Biochemist: The target is a DUF1272 domain-containing protein, and the binder is an antibody Fv. Residue numbers run sequentially along each chain.

Target: MLQLRPNCECCDRDLPPEARDAMICTFECTFCADCSETRFKGACPNCGGELVRRPIRPADKLKKYPPSQDRIRKPHPECAAA

Starting design: VH: EVQLVQSGPELKKPGASVKVSCKASGYDFIAYDINWVRQAPGQGLEWMGWINTLNGKPTYADDFKGRFVFSLDTSVSTAYLQISSLKAEDTAVYYCERLSSSSNWGQGTLVTVSS VL: DIQVTQSPSSLSASVGDRVTITCITSTDIRHFLNWYQQKPGKVPKLLISGASRLQPGVPSRFSGSGSGTDFTLTISSLQPEDVATYYCLQDFSETFTFGQGTKVEIK

How does it sit?

Structural biologist: All three heavy-chain CDRs and all three light-chain CDRs reach the target. CDR-H1 and CDR-H2 cover target F27, N46 and C47, while CDR-H3 lies along target D70 and R71. The light chain holds target D12 and R73 and rests on target P75, P77 and A80. These are modelled structures, so every effect on binding we discuss is a computed prediction, not a measurement. This design is our first baseline.

Biochemist: Start in CDR-H1 with heavy-chain I30A + Y32W + D33Q. I30 covers target F27, Y32 hydrogen-bonds to target D70 and lies against I72, and D33 forms a salt bridge with target K74. Does this trio reduce the binder's affinity for the target?

Structural biologist: Yes, predicted affinity decreases, so the baseline stays. A30 loses F27, W32 keeps its packing but not its hydrogen bond, and Q33 bonds to the backbone of target R73 instead of pairing with K74. Lost hydrophobic cover and lost charge pairing may both contribute, but the trio can't be separated.

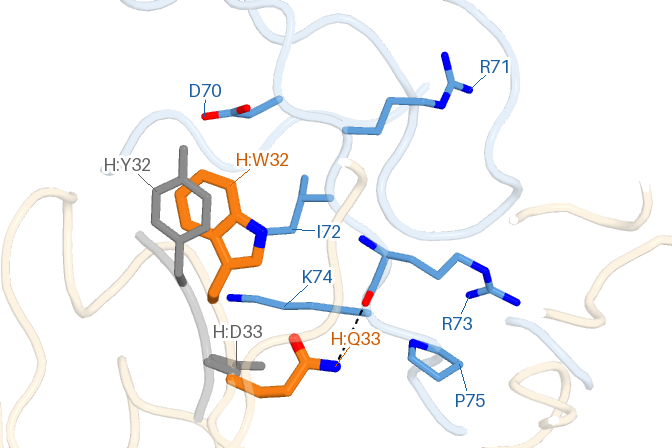
Heavy-chain Y32W and D33Q, old side chains gray and new ones orange, with target D70, R71, I72, R73, K74 and P75 in blue. In every panel, a dashed line is a polar contact in that particular model; only those that persist from model to model count as bonds in the text.

Biochemist: Next is heavy-chain N52M + heavy-chain L54W + light-chain D91V. In CDR-H2, N52 hydrogen-bonds to target N46 and L54 fills a spot between target F27, N46 and C47. In CDR-L3, D91 forms a salt bridge with target R73. Which direction does binding move?

Structural biologist: Sharply downward, by prediction, and the baseline is unchanged. The model can't place this variant reliably, so there are no new contacts to interpret. Losing the charge opposite R73 could hurt, but nothing here isolates it.

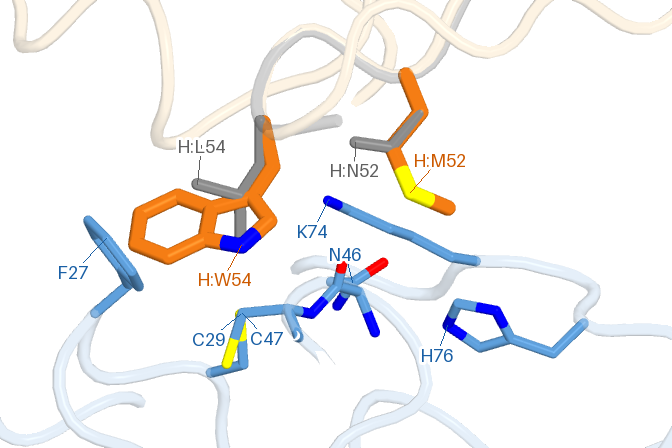
Heavy-chain N52M and L54W, laid onto the baseline's pose, with target F27, C29, N46, C47, K74 and H76.

Biochemist: Now heavy-chain L54T + light-chain R30V + light-chain D91W. R30, in CDR-L1, only grazes target C79 and A80; the other two positions are as before. Does this variant have better affinity than the baseline?

Structural biologist: No, the predicted affinity is much poorer, and the baseline holds. T54 reaches only target N46, V30 has no lasting contact, and W91 keeps the backbone hydrogen bond to R73 and lies against it, without the salt bridge. Threonine's smaller, more polar side chain probably covers F27 and C47 less well, though the blame can't be divided.

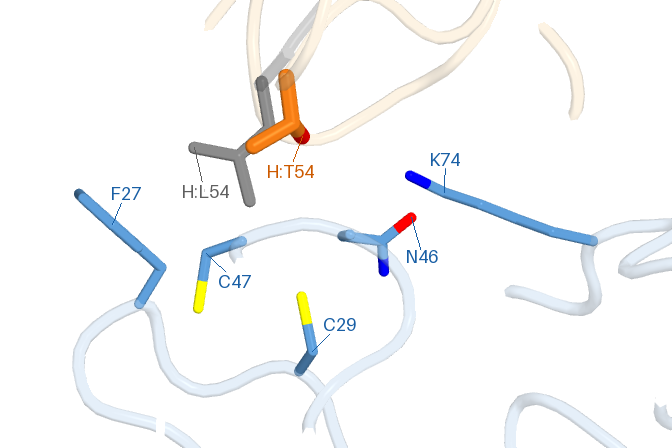
Heavy-chain L54T, with target F27, C29, N46, C47 and K74.

Biochemist: A single substitution in CDR-H3: heavy-chain S101W. S101 shares a backbone-to-backbone hydrogen bond with target R71, and its side chain also bonds to R71's backbone. Classify it as affinity-enhancing, affinity-reducing or neutral.

Structural biologist: Strongly affinity-reducing, according to the predictions, so S101 remains. The tryptophan actually touches more, namely target D12, R71 and R73, and it keeps the backbone pairing. The contact list doesn't explain the loss; a likely guess is that so large a side chain is costly to fit where serine was.

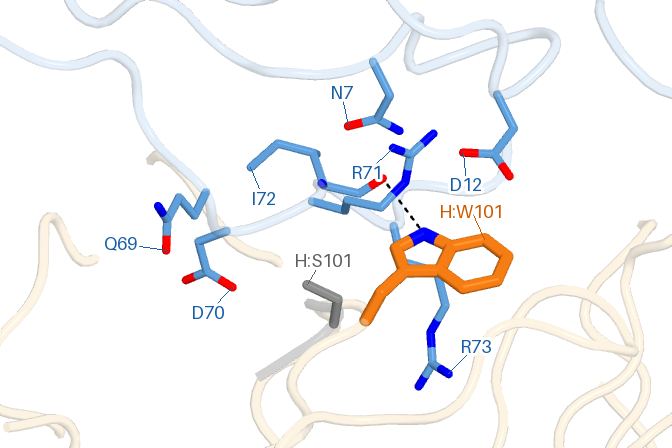
Heavy-chain S101W, with target N7, D12, Q69, D70, R71, I72 and R73.

Biochemist: Back to the heavy chain's first two loops with I30P + Y32S + W50Y. I30 and Y32 have the contacts we described, and W50, in CDR-H2, lightly touches target P75. Does this reduce affinity?

Structural biologist: Yes, a decrease is predicted, and the variant is set aside. Y50 gains a hydrogen bond to the backbone of P75, and P30 makes a backbone hydrogen bond to target K74. Against that, P30 no longer covers F27, and S32 makes only faint contact with I72 and K74. Serine lacks tyrosine's aromatic ring, which may matter, but the three changes came together.

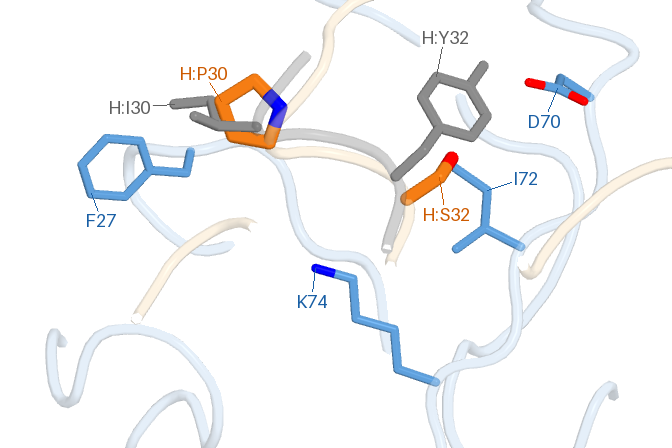
Heavy-chain I30P and Y32S, with target F27, D70, I72 and K74.

Biochemist: In CDR-L3, light-chain E94I. The glutamate lies against target P77. Which direction does binding move?

Structural biologist: Nowhere; the model has it flat, and E94 is kept. I94 still covers P77 and adds P75. The glutamate's charge had no partner on the target, which probably explains why losing it costs little.

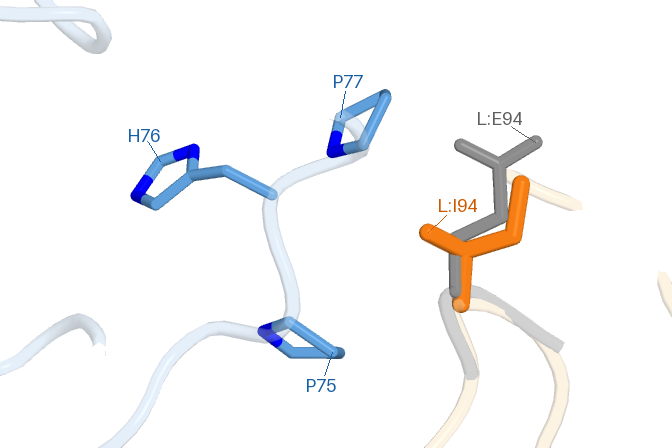
Light-chain E94I, with target P75, H76 and P77.

Biochemist: Light-chain R53F, in CDR-L2. The arginine forms a salt bridge with target D12, but also sits near target R71, which has the same charge. Does the phenylalanine give better affinity than the baseline?

Structural biologist: No, poorer affinity is expected, so R53 stays. F53 finds no stable contact on the target. An uncharged ring can't replace the salt bridge to D12, and that loss seems to outweigh any relief from the nearby R71.

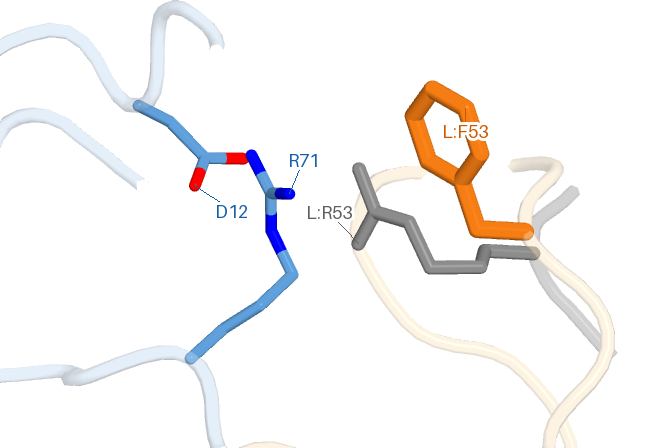
Light-chain R53F, with target D12 and R71.

Biochemist: Light-chain S93M, also in CDR-L3, where the serine just brushes target P75. Enhancing, reducing or neutral?

Structural biologist: Affinity-reducing, by prediction; the baseline stands. M93 covers target A80, but the surroundings of target R73 are rearranged. Light-chain F32 and the D91 backbone let go of R73, while heavy-chain E97 and L99 and light-chain Y36 take hold of it. Perhaps the longer side chain disturbs an arrangement that suited R73 better.

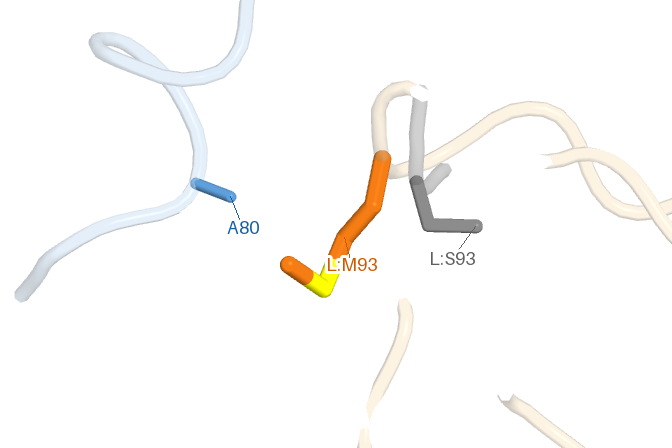
Light-chain S93M, with target A80.

Biochemist: Heavy-chain D33I, alone this time. It removes the aspartate that pairs with target K74. Does it reduce affinity?

Structural biologist: No, affinity is predicted to increase, and D33I joins the baseline. I33 still lies against K74, though without the salt bridge. A31 adds a backbone hydrogen bond to K74, and S100 and S101 in CDR-H3 now hydrogen-bond to target D70. Those added bonds may more than repay the lost charge pair.

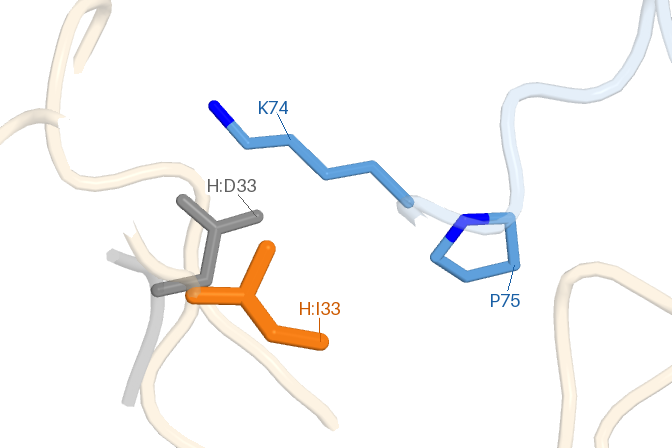
Heavy-chain D33I, with target K74 and P75.

Biochemist: On that new baseline, heavy-chain I33Q + light-chain R30P + light-chain F96D. I33 covers target K74, R30 now hydrogen-bonds to the backbone of target C79, and F96, in CDR-L3, rests on target P75. Which way does binding go?

Structural biologist: Far downward in the predictions, and the baseline is retained. The modelled placement is too uncertain to read any contacts. Putting a charged aspartate where a ring met a proline looks unfavorable, but the combination doesn't show which change matters most.

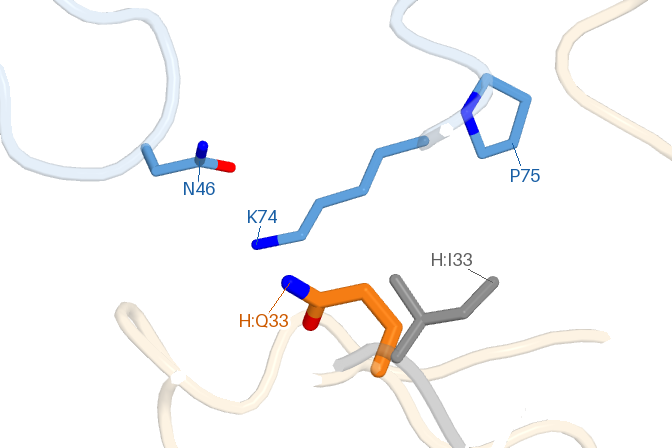
Heavy-chain I33Q, laid onto the baseline's pose, with target N46, K74 and P75.

Biochemist: Heavy-chain L99Y, in CDR-H3. The leucine has no consistent contact with the target. Does tyrosine give better affinity than the baseline?

Structural biologist: Yes, better affinity is predicted, and L99Y is carried forward. Yet Y99 makes only slight contact with target R73, so the contacts don't account for the gain.

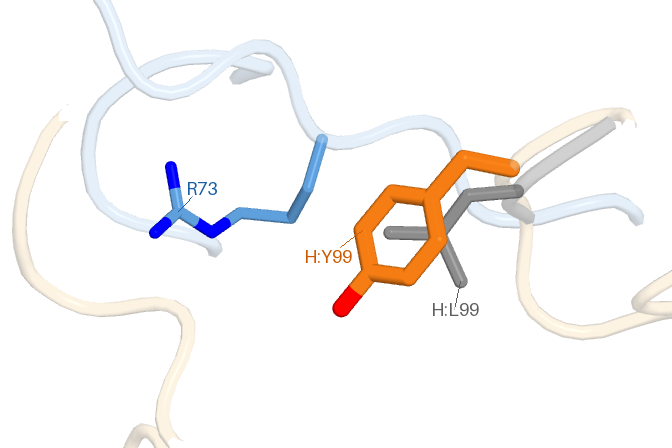
Heavy-chain L99Y, with target R73.

Biochemist: Next, heavy-chain L54M + heavy-chain S102R + light-chain F32L. L54 still sits among target F27, N46 and C47, S102 hydrogen-bonds to target D70, and F32, in CDR-L1, covers target C11, D12 and R73. How would you classify this variant?

Structural biologist: Affinity-enhancing, by prediction, so all three substitutions enter the baseline. M54 keeps its neighbors and adds target C29. R102 lies against D70 and keeps a backbone hydrogen bond to it, while L32 still covers D12 and R73. Elsewhere, S100 now touches target I72, and light-chain R30 bonds to the backbone of C11. An arginine beside an aspartate is a sensible charge match, but the credit belongs to the set.

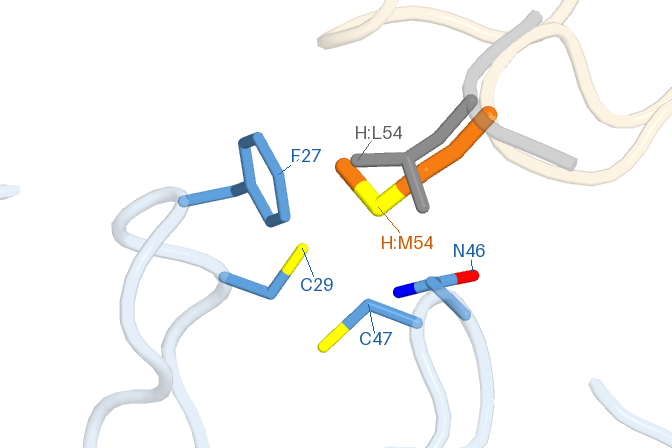
Heavy-chain L54M, with target F27, C29, N46 and C47.

Biochemist: That leucine lies between an acid and a base on the target. Does light-chain L32D reduce affinity?

Structural biologist: Yes, and the predicted drop is large; L32 stays. D32 does form a salt bridge with target R73, but it also sits close to target D12, which carries the same charge. Hydrogen bonds from light-chain R30 and H31 to C11 and D12 disappear too. Repulsion from D12 probably outweighs the new pairing.

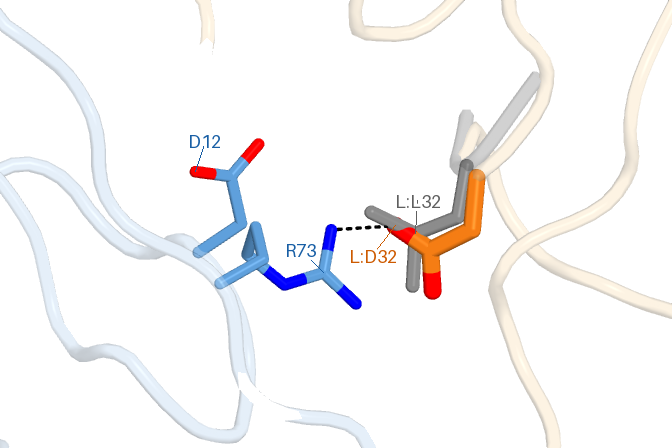
Light-chain L32D, with target D12 and R73.

Biochemist: Heavy-chain I33V + S100F + S101Y. I33 covers target K74, S100 hydrogen-bonds to target D70 and touches I72, and S101 holds the backbone of target R71. Where does binding move?

Structural biologist: Well downward, as modelled, and the baseline is untouched. V33 still covers K74. F100 shifts to target R71 and R73, and Y101 spreads over Q69, D70 and R71 but loses its hydrogen bonds. Contacts to D70 from heavy-chain Y32, R98 and R102 also vanish. Two large rings in place of two serines may disrupt the loop, though the trial can't say which one.

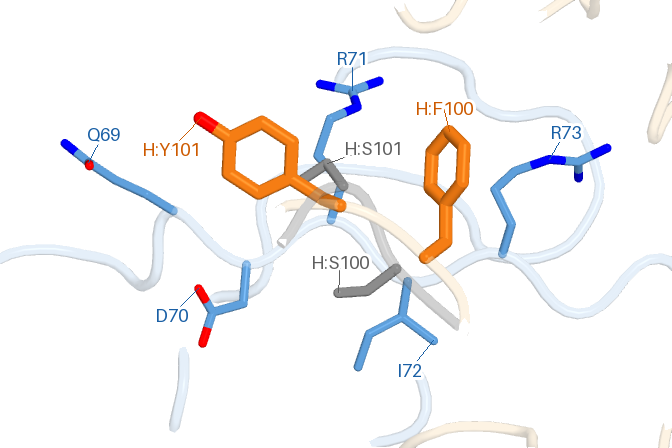
Heavy-chain S100F and S101Y, with target Q69, D70, R71, I72 and R73.

Biochemist: Light-chain D91G removes just the side chain that pairs with target R73. Is its affinity better than the baseline's?

Structural biologist: No, it's predicted to be much poorer, so D91 remains. G91 keeps the backbone hydrogen bond to R73, but the salt bridge is gone. With the substitution tested alone, the lost negative charge is the likeliest cause.

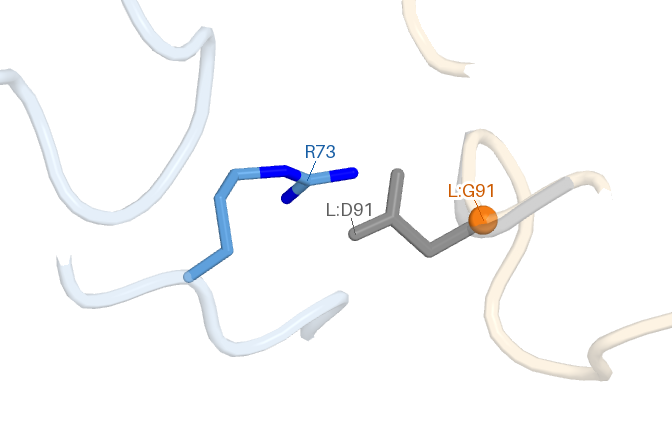
Light-chain D91G, with target R73.

Biochemist: Light-chain F96L swaps one hydrophobic residue on target P75 for another. Enhancing, reducing or neutral?

Structural biologist: Neutral, on the model's estimate, and F96 is kept. L96 still covers P75, so a ring doesn't seem essential here.

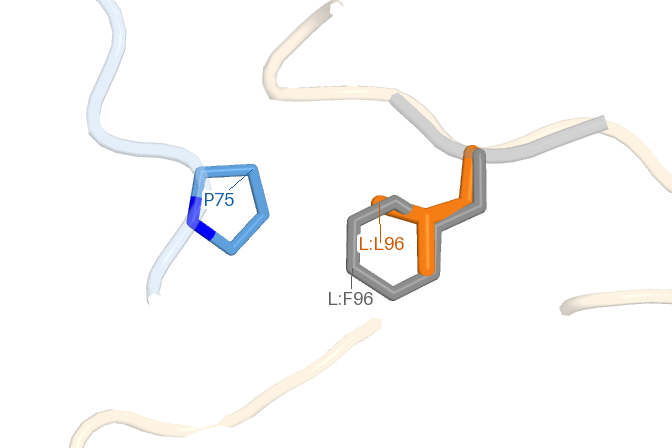
Light-chain F96L, with target P75.

Biochemist: Light-chain S93V revisits the serine, which now lightly touches target P75 and A80. Does it reduce affinity?

Structural biologist: No, predicted affinity holds steady, and the baseline doesn't change. V93 covers target P77, C79 and A80. F92 gives up A80 but gains a backbone hydrogen bond to R73, and E94 pairs backbone-to-backbone with P75. These gains and losses may roughly cancel.

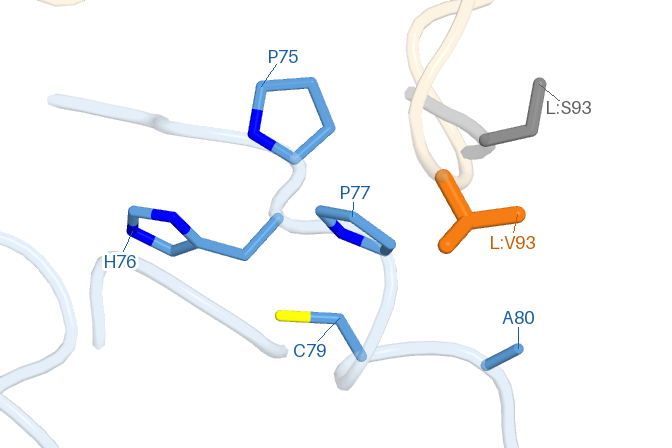
Light-chain S93V, with target P75, H76, P77, C79 and A80.

Biochemist: Last, light-chain F96Q, on the same proline, P75. Which direction does binding move?

Structural biologist: Downward, by prediction, so F96 stays. Q96 has only marginal contact with P75. A polar side chain is probably a poorer match for proline than phenylalanine or leucine.

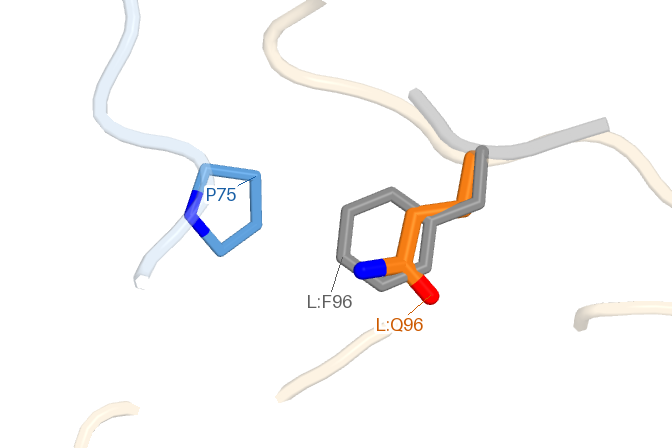
Light-chain F96Q, with target P75.

Biochemist: Which design finishes as the best?

Structural biologist: The one carrying heavy-chain D33I, L54M, L99Y and S102R plus light-chain F32L. Its predicted binding is far better than the starting design's.

Final design: VH: EVQLVQSGPELKKPGASVKVSCKASGYDFIAYIINWVRQAPGQGLEWMGWINTMNGKPTYADDFKGRFVFSLDTSVSTAYLQISSLKAEDTAVYYCERYSSRSNWGQGTLVTVSS VL: DIQVTQSPSSLSASVGDRVTITCITSTDIRHLLNWYQQKPGKVPKLLISGASRLQPGVPSRFSGSGSGTDFTLTISSLQPEDVATYYCLQDFSETFTFGQGTKVEIK

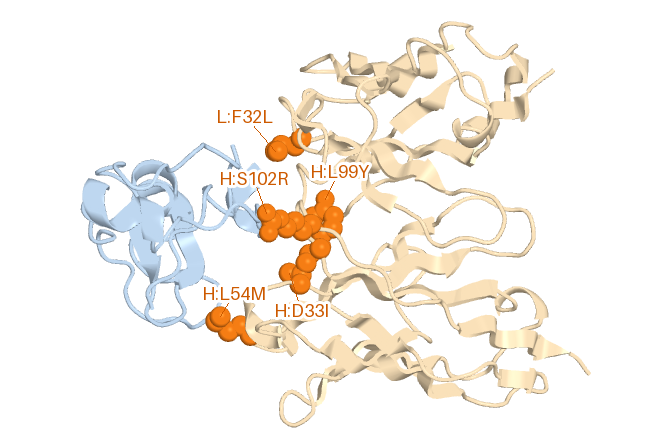
The whole final complex, target pale blue and binder pale orange, with the side chains that differ from the start as orange spheres.

Biochemist: So what does this target want from a binder?

Structural biologist: The predictions favor matching its charges. Light-chain D91 should stay acidic opposite target R73, and light-chain R53 should stay basic opposite target D12. Light-chain 32 suits a hydrophobic residue; an acid there meets D12.

In CDR-H3, small serines at 100 and 101 look safest beside target D70 and R71. Tryptophan at 101 fails alone, and the larger rings at both positions fail together. R98 pairs with D70, and R102 fits there too, though it was tested only within a successful set.

For the hydrophobic patches, light-chain 96 wants phenylalanine or leucine on target P75, not glutamine. Heavy-chain 54 appears to want a flexible hydrophobic residue near target F27 and C47: methionine came in a winning set, threonine and tryptophan in losing ones. Heavy-chain 33 favors isoleucine over aspartate, despite the lost salt bridge. Keeping heavy-chain I30 and Y32 also seems prudent, since they changed only in losing combinations.

Light-chain 94 is tolerant, and 93 accepts valine but not methionine, although those two were tried on different baselines. Heavy-chain Y99 helps for reasons the contacts don't reveal.